A tryptophan on a strand of the target lay near leucine, isoleucine and proline side chains, with charged residues around them. This was the site addressed by a 64-residue helical minibinder, and the target was a DUF6950 domain-containing protein from a marine sediment metagenome. All structures and binding effects described here came from a predictive model, not from experiments.

Target sequence: MSTLVVRQRSWRPALLAWAIEVRGQPYVWGETDCGALVCKALRLQFGVELFAALPPWSSARSALRAWGVLLKEAGGGYATLLSRMGATEVRGRVRGRWPMGTILISREDVGPLPALGIYVDPIVVQSDQECGVQWSDPSTADIESAWLFEQVVLNHG

Starting binder: QTLRELLQEFYDALTGKNKLPSPVAFFLRAEANYYAEETGLPDAEKERILGEFFAKVEEYARRR

This is the structural model for those sequences.
Amino acid sequence: MSTLVVRQRSWRPALLAWAIEVRGQPYVWGETDCGALVCKALRLQFGVELFAALPPWSSARSALRAWGVLLKEAGGGYATLLSRMGATEVRGRVRGRWPMGTILISREDVGPLPALGIYVDPIVVQSDQECGVQWSDPSTADIESAWLFEQVVLNHG
Amino acid sequence: QTLRELLQEFYDALTGKNKLPSPVAFFLRAEANYYAEETGLPDAEKERILGEFFAKVEEYARRR
């Protein structure tokens, strides 16, 4: 059985408040690494855990194990995974901006996993192993592709 | 949802005790400009709403 979930009321301010709150926090596997930030951003928007199949992780090794299973099942990288989960590729920016909540896949790797960022207009929220969670300028981002969930489909079985 | 209602939601969600005013004001101004461009309202009405909102944001930032 599948349920269609749309964004919660007031999701945009929730992402902004979160971006302010999370800025400057240290990099912590399972809490503020880029995968964890993406999961949190999606929960703030939709009120559900989109990646419920992910086991928890607390280290680089367990992060690789958790995300690696999902990536292997998808048959590719993050772009393939996000597409299979129902995200739509954002192929261009309007006036230099992505839609709020867009997930950005960087051409650069961070540690054992590809780098991910979350666009919280007009900045990118991303996490760096040395500097922690930061806001970065989207005009300097080296982005492989950008993905947006317009809605989420949940399976209850 | 009207532009005024959306801007009020941003204001209420971001302002408050224990919030640093500079990051809050930054986002409030950025989002007001962005979403005003997406409405179908006449330009004069957009300018009036933005003017009222920016004055409110400026007052908030000065109190802190």

Each mutant was made from the template, meaning the best design up to that point, and was compared with it. Edited residues always belonged to the binder, and the residues they touched to the target.

The first mutant combined Val24 to Asp with Glu37 to Leu, both in helix 2. Val24 had grazed the target's Ile20, and Glu37 had formed a salt bridge with its Arg95. The pair was predicted to bind far worse, and the starting design remained the template. No reliable pose emerged. A new charge near a nonpolar residue or the loss of the salt bridge could each have been responsible.

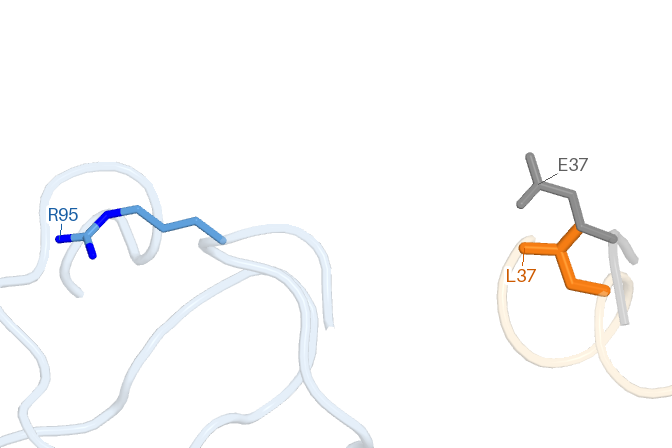
Glu37 to Leu is shown near the target's Arg95, with the old side chain gray, the new one orange and target residues blue. These views use one predicted model apiece and draw its polar contacts as dashes; a bond that most other predictions lack is treated as absent in the text.

Lys19 to His, in the binder's loop, came with Pro23 to Asp in helix 2. Lys19 had made no lasting contact, while Pro23 had rested on the target's Ile20 and Trp135. This mutant was predicted to bind far better and became the template. His19 lay against Ala17 and Ile20, and Asp23 kept the proline's partners while adding a salt bridge to the target's Arg23. Either new interaction may have helped, but the edits were never separated.

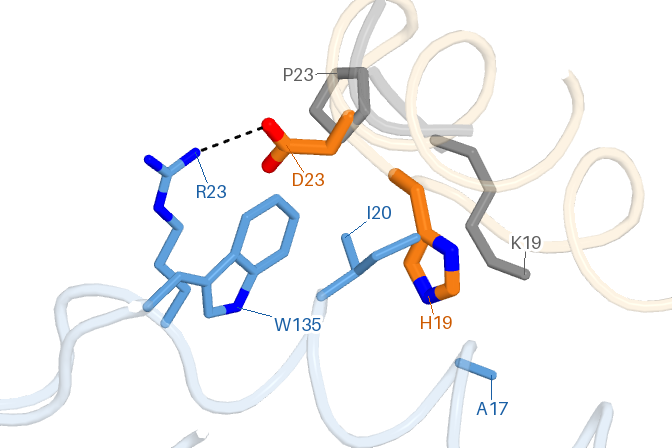
Pro23 to Asp and Lys19 to His are shown with the target's Ala17, Ile20, Arg23 and Trp135.

Phe10 to Val shrank a helix 1 residue that had covered the target's Arg12, Pro13 and Leu16. The edit was computed to be favorable and was carried forward. Val10 touched only Pro13. Meanwhile the binder's Glu31 gained a salt bridge to Arg12, its Tyr34 shifted from Arg97 to Arg12, and its Tyr35 lost a hydrogen bond to Arg12. Removing the ring probably freed the arginine to pair with the glutamate.

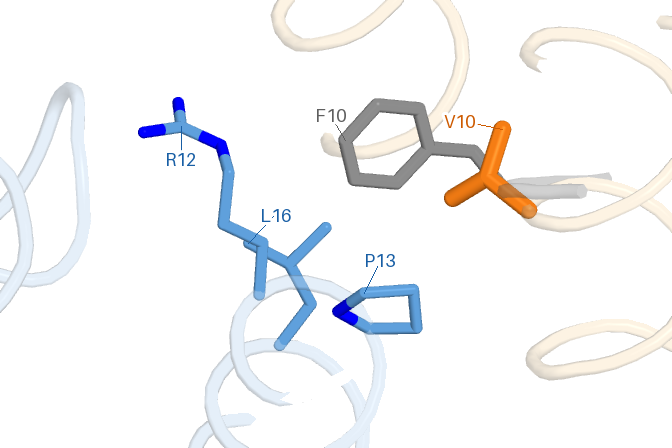
Phe10 to Val is shown with the target's Arg12, Pro13 and Leu16.

Leu14 to Met altered a helix 1 residue that sat against the target's Leu16 and Ala17. The mutant scored about level with the template, which was retained. Met14 touched Pro13 and Leu16, and the binder's His19 picked up a hydrogen bond to the target's Glu21. One flexible nonpolar side chain apparently served about as well as another here.

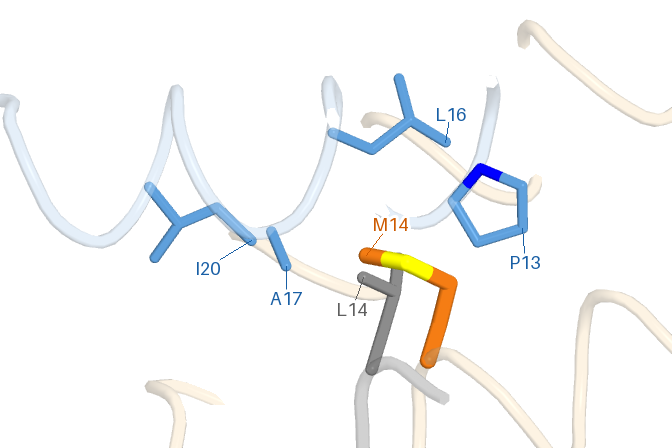
Leu14 to Met is shown with the target's Pro13, Leu16, Ala17 and Ile20.

Glu31 to Met replaced the helix 2 residue that paired with the target's Arg12 and leaned on its Leu16. The edit was predicted to diminish binding sharply and was dropped. Met31 still reached Leu16 but could form no salt bridge, which suggested that the charge mattered beyond the nonpolar contact.

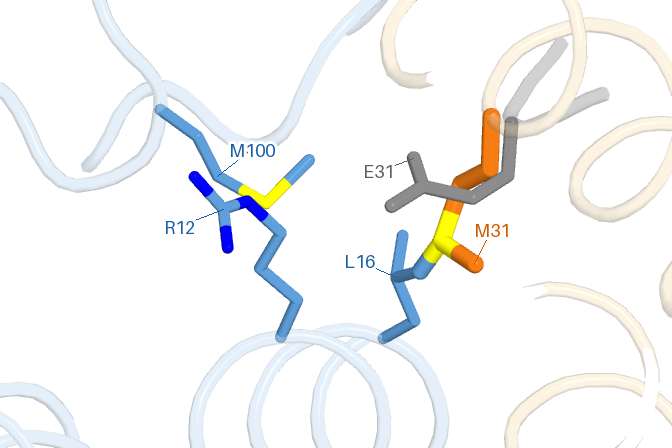
Glu31 to Met is shown with the target's Arg12, Leu16 and Met100.

Leu20 to Asp changed a loop residue that had no persistent contact with the target. By the model, this mutant was more likely to bind, and it became the template. Asp20 made no lasting contact either, but other binder residues shifted. Val10 moved from Pro13 to Leu16, Leu14 reached Ile20, and His19 reached Glu21, while Asp23 lost its hold on the target's Arg23 and Trp135. These trades did not clearly explain the gain, though aspartate may have suited the loop's shape or exposure better.

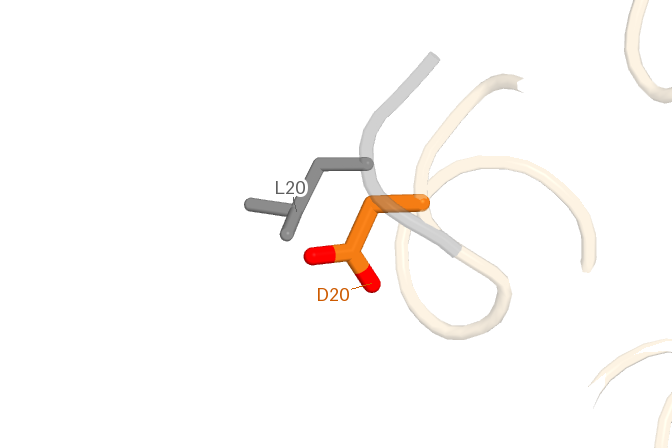
Leu20 to Asp is shown with no target residue near enough to draw.

Lys17 to Arg exchanged positive side chains at a helix 1 position that touched the target's Ala17 and formed a salt bridge with its Glu21. Predicted binding was essentially unchanged, so lysine stayed. Arg17 preserved both the Ala17 contact and the salt bridge, and either basic residue seemed adequate.

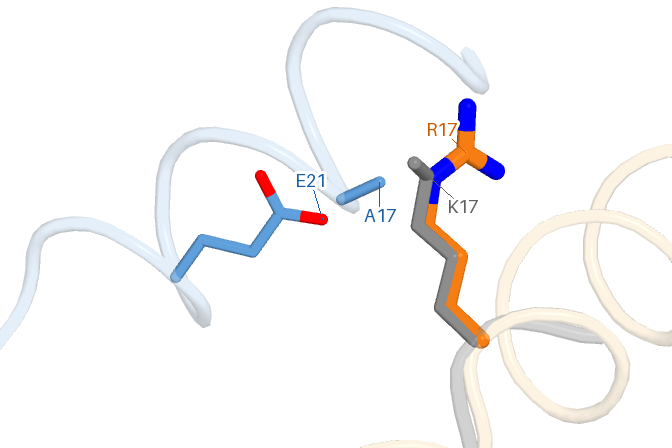
Lys17 to Arg is shown with the target's Ala17 and Glu21.

Leu14 to Tyr was paired with Glu31 to Asp. Leu14 had lain across the target's Leu16, Ala17 and Ile20, while Glu31 had paired with Arg12 and touched Leu16, close to the like-charged Asp121. The mutant scored far below the template and was set aside. The model could not place it with confidence. Tyrosine may have been too bulky for the target's helix face, or aspartate too short to pair well with Arg12.

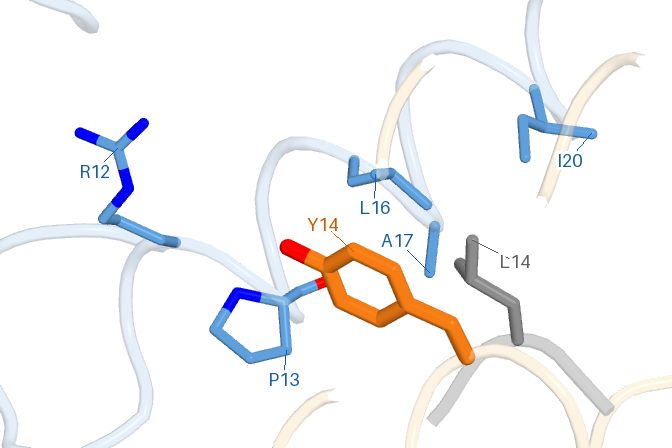
Leu14 to Tyr is shown with the target's Arg12, Pro13, Leu16, Ala17 and Ile20.

Phe27 to Met changed a helix 2 residue nestled among the target's Leu16, Ile20, Val120, Pro122, Ile123 and Trp135. The edit was computed to be strongly unfavorable and was not kept. No dependable pose was found. Methionine is also nonpolar, but it probably could not fill this pocket as a flat, rigid ring did.

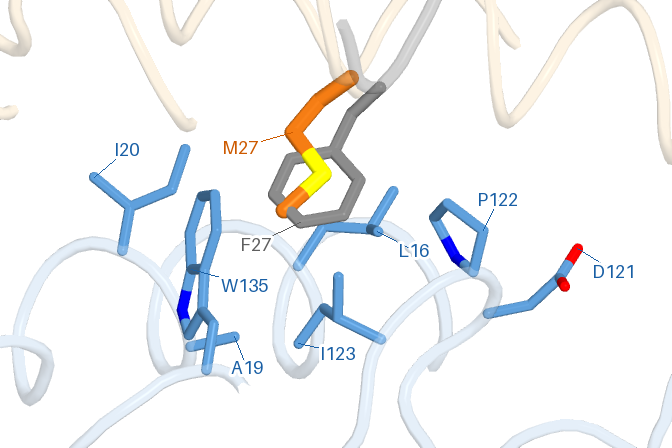
Phe27 to Met is shown with the target's Leu16, Ala19, Ile20, Asp121, Pro122, Ile123 and Trp135.

Glu9 to Asp, in helix 1, accompanied Glu31 to Asn. Glu9 had only brushed the target's Ser10 and Pro13, whereas Glu31 had held the salt bridge to Arg12. This mutant was predicted to bind worse, and the template stood. Asp9 had no stable contact. Asn31 stayed on Leu16 and hydrogen bonded to Arg12 and the backbone of Asp121. Neutral hydrogen bonds may have been a poor substitute for the charge pair, although the effect of Asp9 could not be separated out.

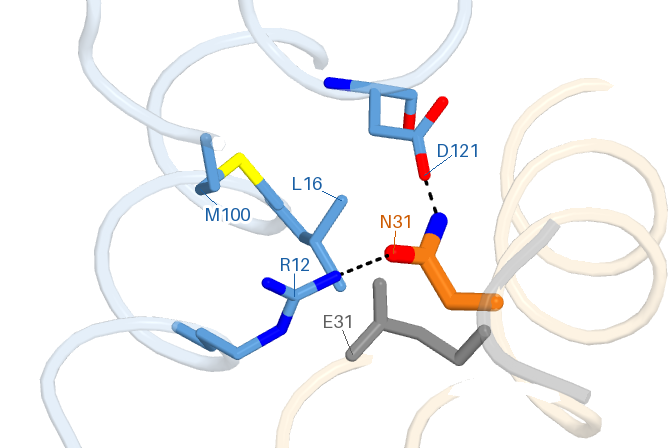
Glu31 to Asn is shown with the target's Arg12, Leu16, Met100 and Asp121.

Phe26 to Asn and Glu37 to Asp were made together in helix 2. Phe26 had covered the target's Pro122, Ile123 and Trp135, and Glu37 by then paired with Arg97. The combination was predicted to diminish binding greatly and was discarded. Asp37 kept the salt bridge, but Asn26 only skimmed Pro122. The lost aromatic packing was the likelier cause, though neither edit was tested alone.

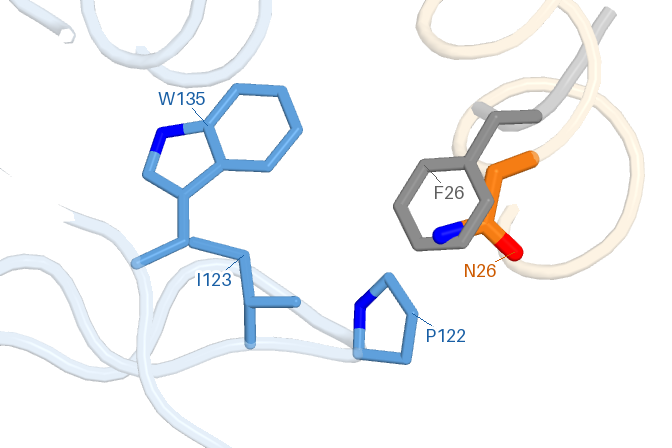
Phe26 to Asn is shown with the target's Pro122, Ile123 and Trp135.

Glu31 to Met was tried again, now on the template carrying Asp20, where the glutamate still engaged the target's Arg12 and Leu16 near Asp121. The mutant scored below the template and was not adopted. Met31 touched Leu16 and Met100, and the binder's Tyr34 gained a hydrogen bond to Arg12. Those contacts may have softened the predicted loss, which was smaller than before, without making up for the salt bridge.

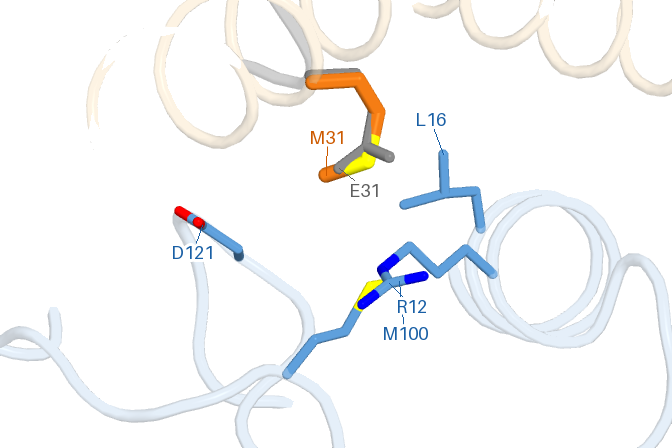
Glu31 to Met is shown with the target's Arg12, Leu16, Met100 and Asp121.

Tyr34 to Gln removed a helix 2 ring that had lain against the target's Arg12. By the model, the mutant was less likely to bind, so tyrosine remained. Gln34 formed a hydrogen bond to Arg12 instead. Aromatic rings pack well against arginine, and that broad contact was probably worth more than an exposed hydrogen bond.

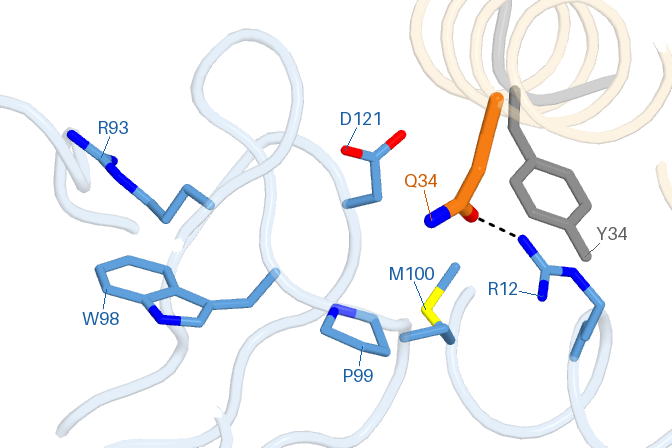
Tyr34 to Gln is shown with the target's Arg12, Arg93, Trp98, Pro99, Met100 and Asp121.

Ala13 to Ser and Lys17 to Tyr both fell in helix 1. Ala13 had lightly touched the target's Pro13, and Lys17 had contacted Ala17 and paired with Glu21. Together the edits were computed to be unfavorable, and neither was kept. Ser13 grazed Pro13 and Ala17, Tyr17 touched only Ala17, and the binder's Phe27 lost contact with Ile123. The missing salt bridge was a plausible cause, but serine, which favors helices less than alanine, may have contributed.

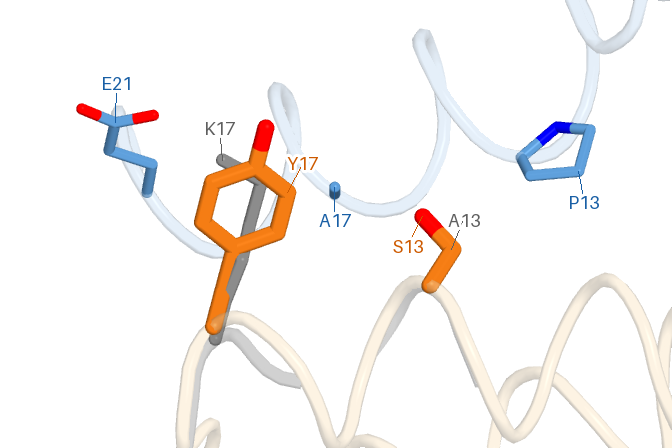
Lys17 to Tyr and Ala13 to Ser are shown with the target's Pro13, Ala17 and Glu21.

Glu31 to Leu put a branched nonpolar side chain where the glutamate had met the target's Arg12 and Leu16. This mutant was predicted to bind much worse and was dropped. It yielded no trustworthy pose. Like methionine, leucine offered the arginine no opposite charge, which was the likely shared problem.

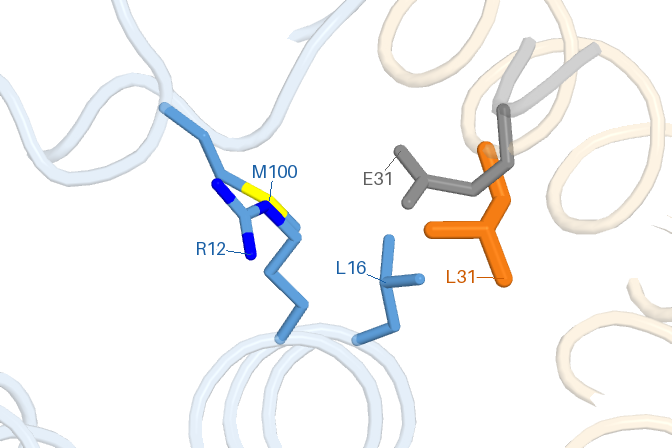
Glu31 to Leu is shown with the target's Arg12, Leu16 and Met100.

Ala30 to Lys lengthened a helix 2 residue that sat on the target's Pro122. The mutant scored far below the template, which was left as it was. Lys30 still touched Pro122, but the binder's Phe26 lost Ile123 and Trp135, and its Phe27 lost Pro122. The long side chain seemed to push the neighboring rings out of place.

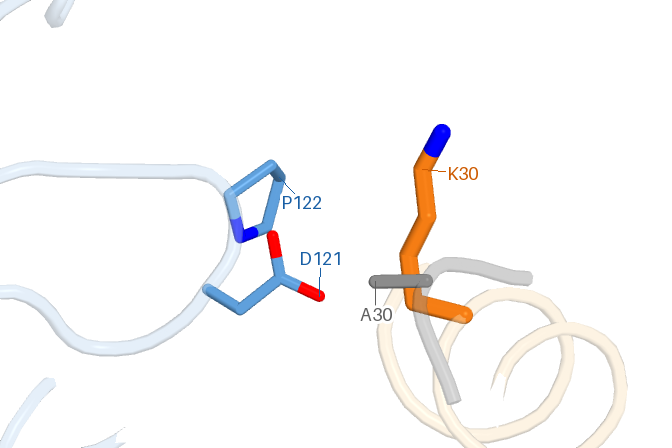
Ala30 to Lys is shown with the target's Asp121 and Pro122.

Phe27 to Trp enlarged the ring in the pocket between the target's Leu16, Ile20 and Trp135 and their neighbors. The edit was computed to be highly unfavorable and was not carried forward. Trp27 kept all the old partners and added Asp121, and the binder's Glu37 gained a salt bridge to Arg95. The contacts alone did not explain the result, but the larger ring may have fitted with strain.

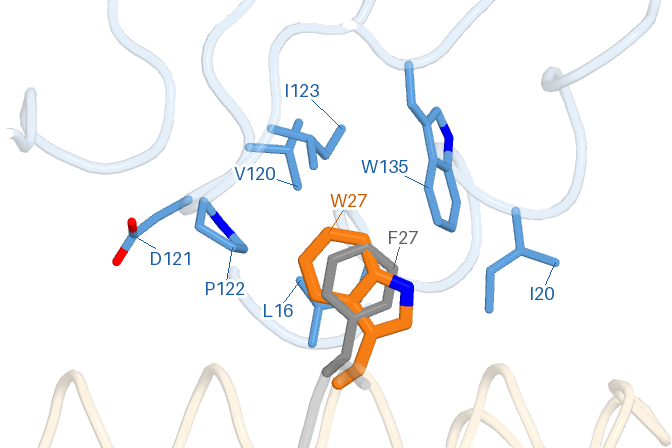
Phe27 to Trp is shown with the target's Leu16, Ile20, Val120, Asp121, Pro122, Ile123 and Trp135.

Phe27 to Arg introduced a charge where the ring had met that same nonpolar pocket. By the model, the mutant was far less likely to bind, and phenylalanine stayed. No pose was predicted with confidence. Burying a charge there was probably costly, and arginine, like methionine and tryptophan, lacked phenylalanine's shape.

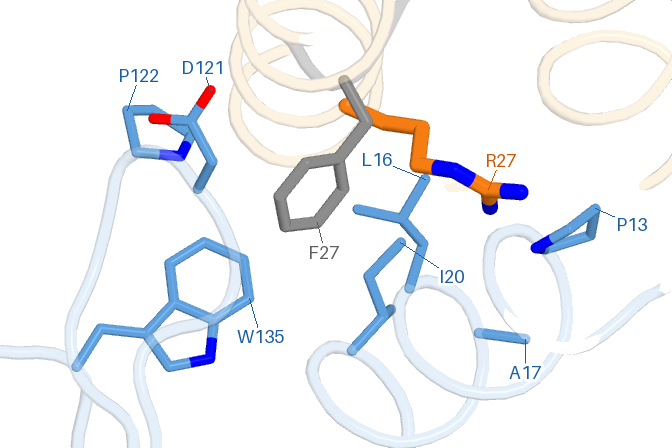
Phe27 to Arg is shown with the target's Pro13, Leu16, Ala17, Ile20, Asp121, Pro122 and Trp135.

The best design overall carried Phe10 to Val, Lys19 to His, Leu20 to Asp and Pro23 to Asp. It was predicted to bind far better than the starting design, with a confidently modelled interface.

Final binder: QTLRELLQEVYDALTGKNHDPSDVAFFLRAEANYYAEETGLPDAEKERILGEFFAKVEEYARRR

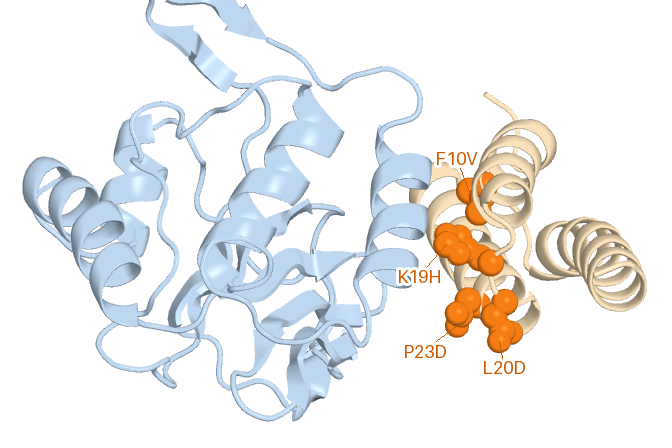
The whole final complex is shown with the target pale blue, the binder pale orange and the side chains that differ from the start as orange spheres.

Against this target, the predictions favored a closely fitted nonpolar core on the binder's helix 2. Position 27 called for phenylalanine in the pocket formed by the target's Leu16, Ile20, Val120, Pro122, Ile123 and Trp135. Beside it, the favored design kept Phe26 over Trp135 and a small Ala30 against Pro122. The target's Arg12 was best served by glutamate at binder position 31 and tyrosine at 34, with valine preferred to phenylalanine at 10.

Along the target's helix, the predictions accepted leucine or methionine at binder position 14, and lysine or arginine at 17 opposite Glu21. They favored His19 and Asp23 as a pair and aspartate at loop position 20, while Glu37 supplied a salt bridge to the target's Arg97. The clearest things to avoid, by the model, were a flexible, larger or charged replacement for Phe27, a long side chain at position 30, and an uncharged one at 31.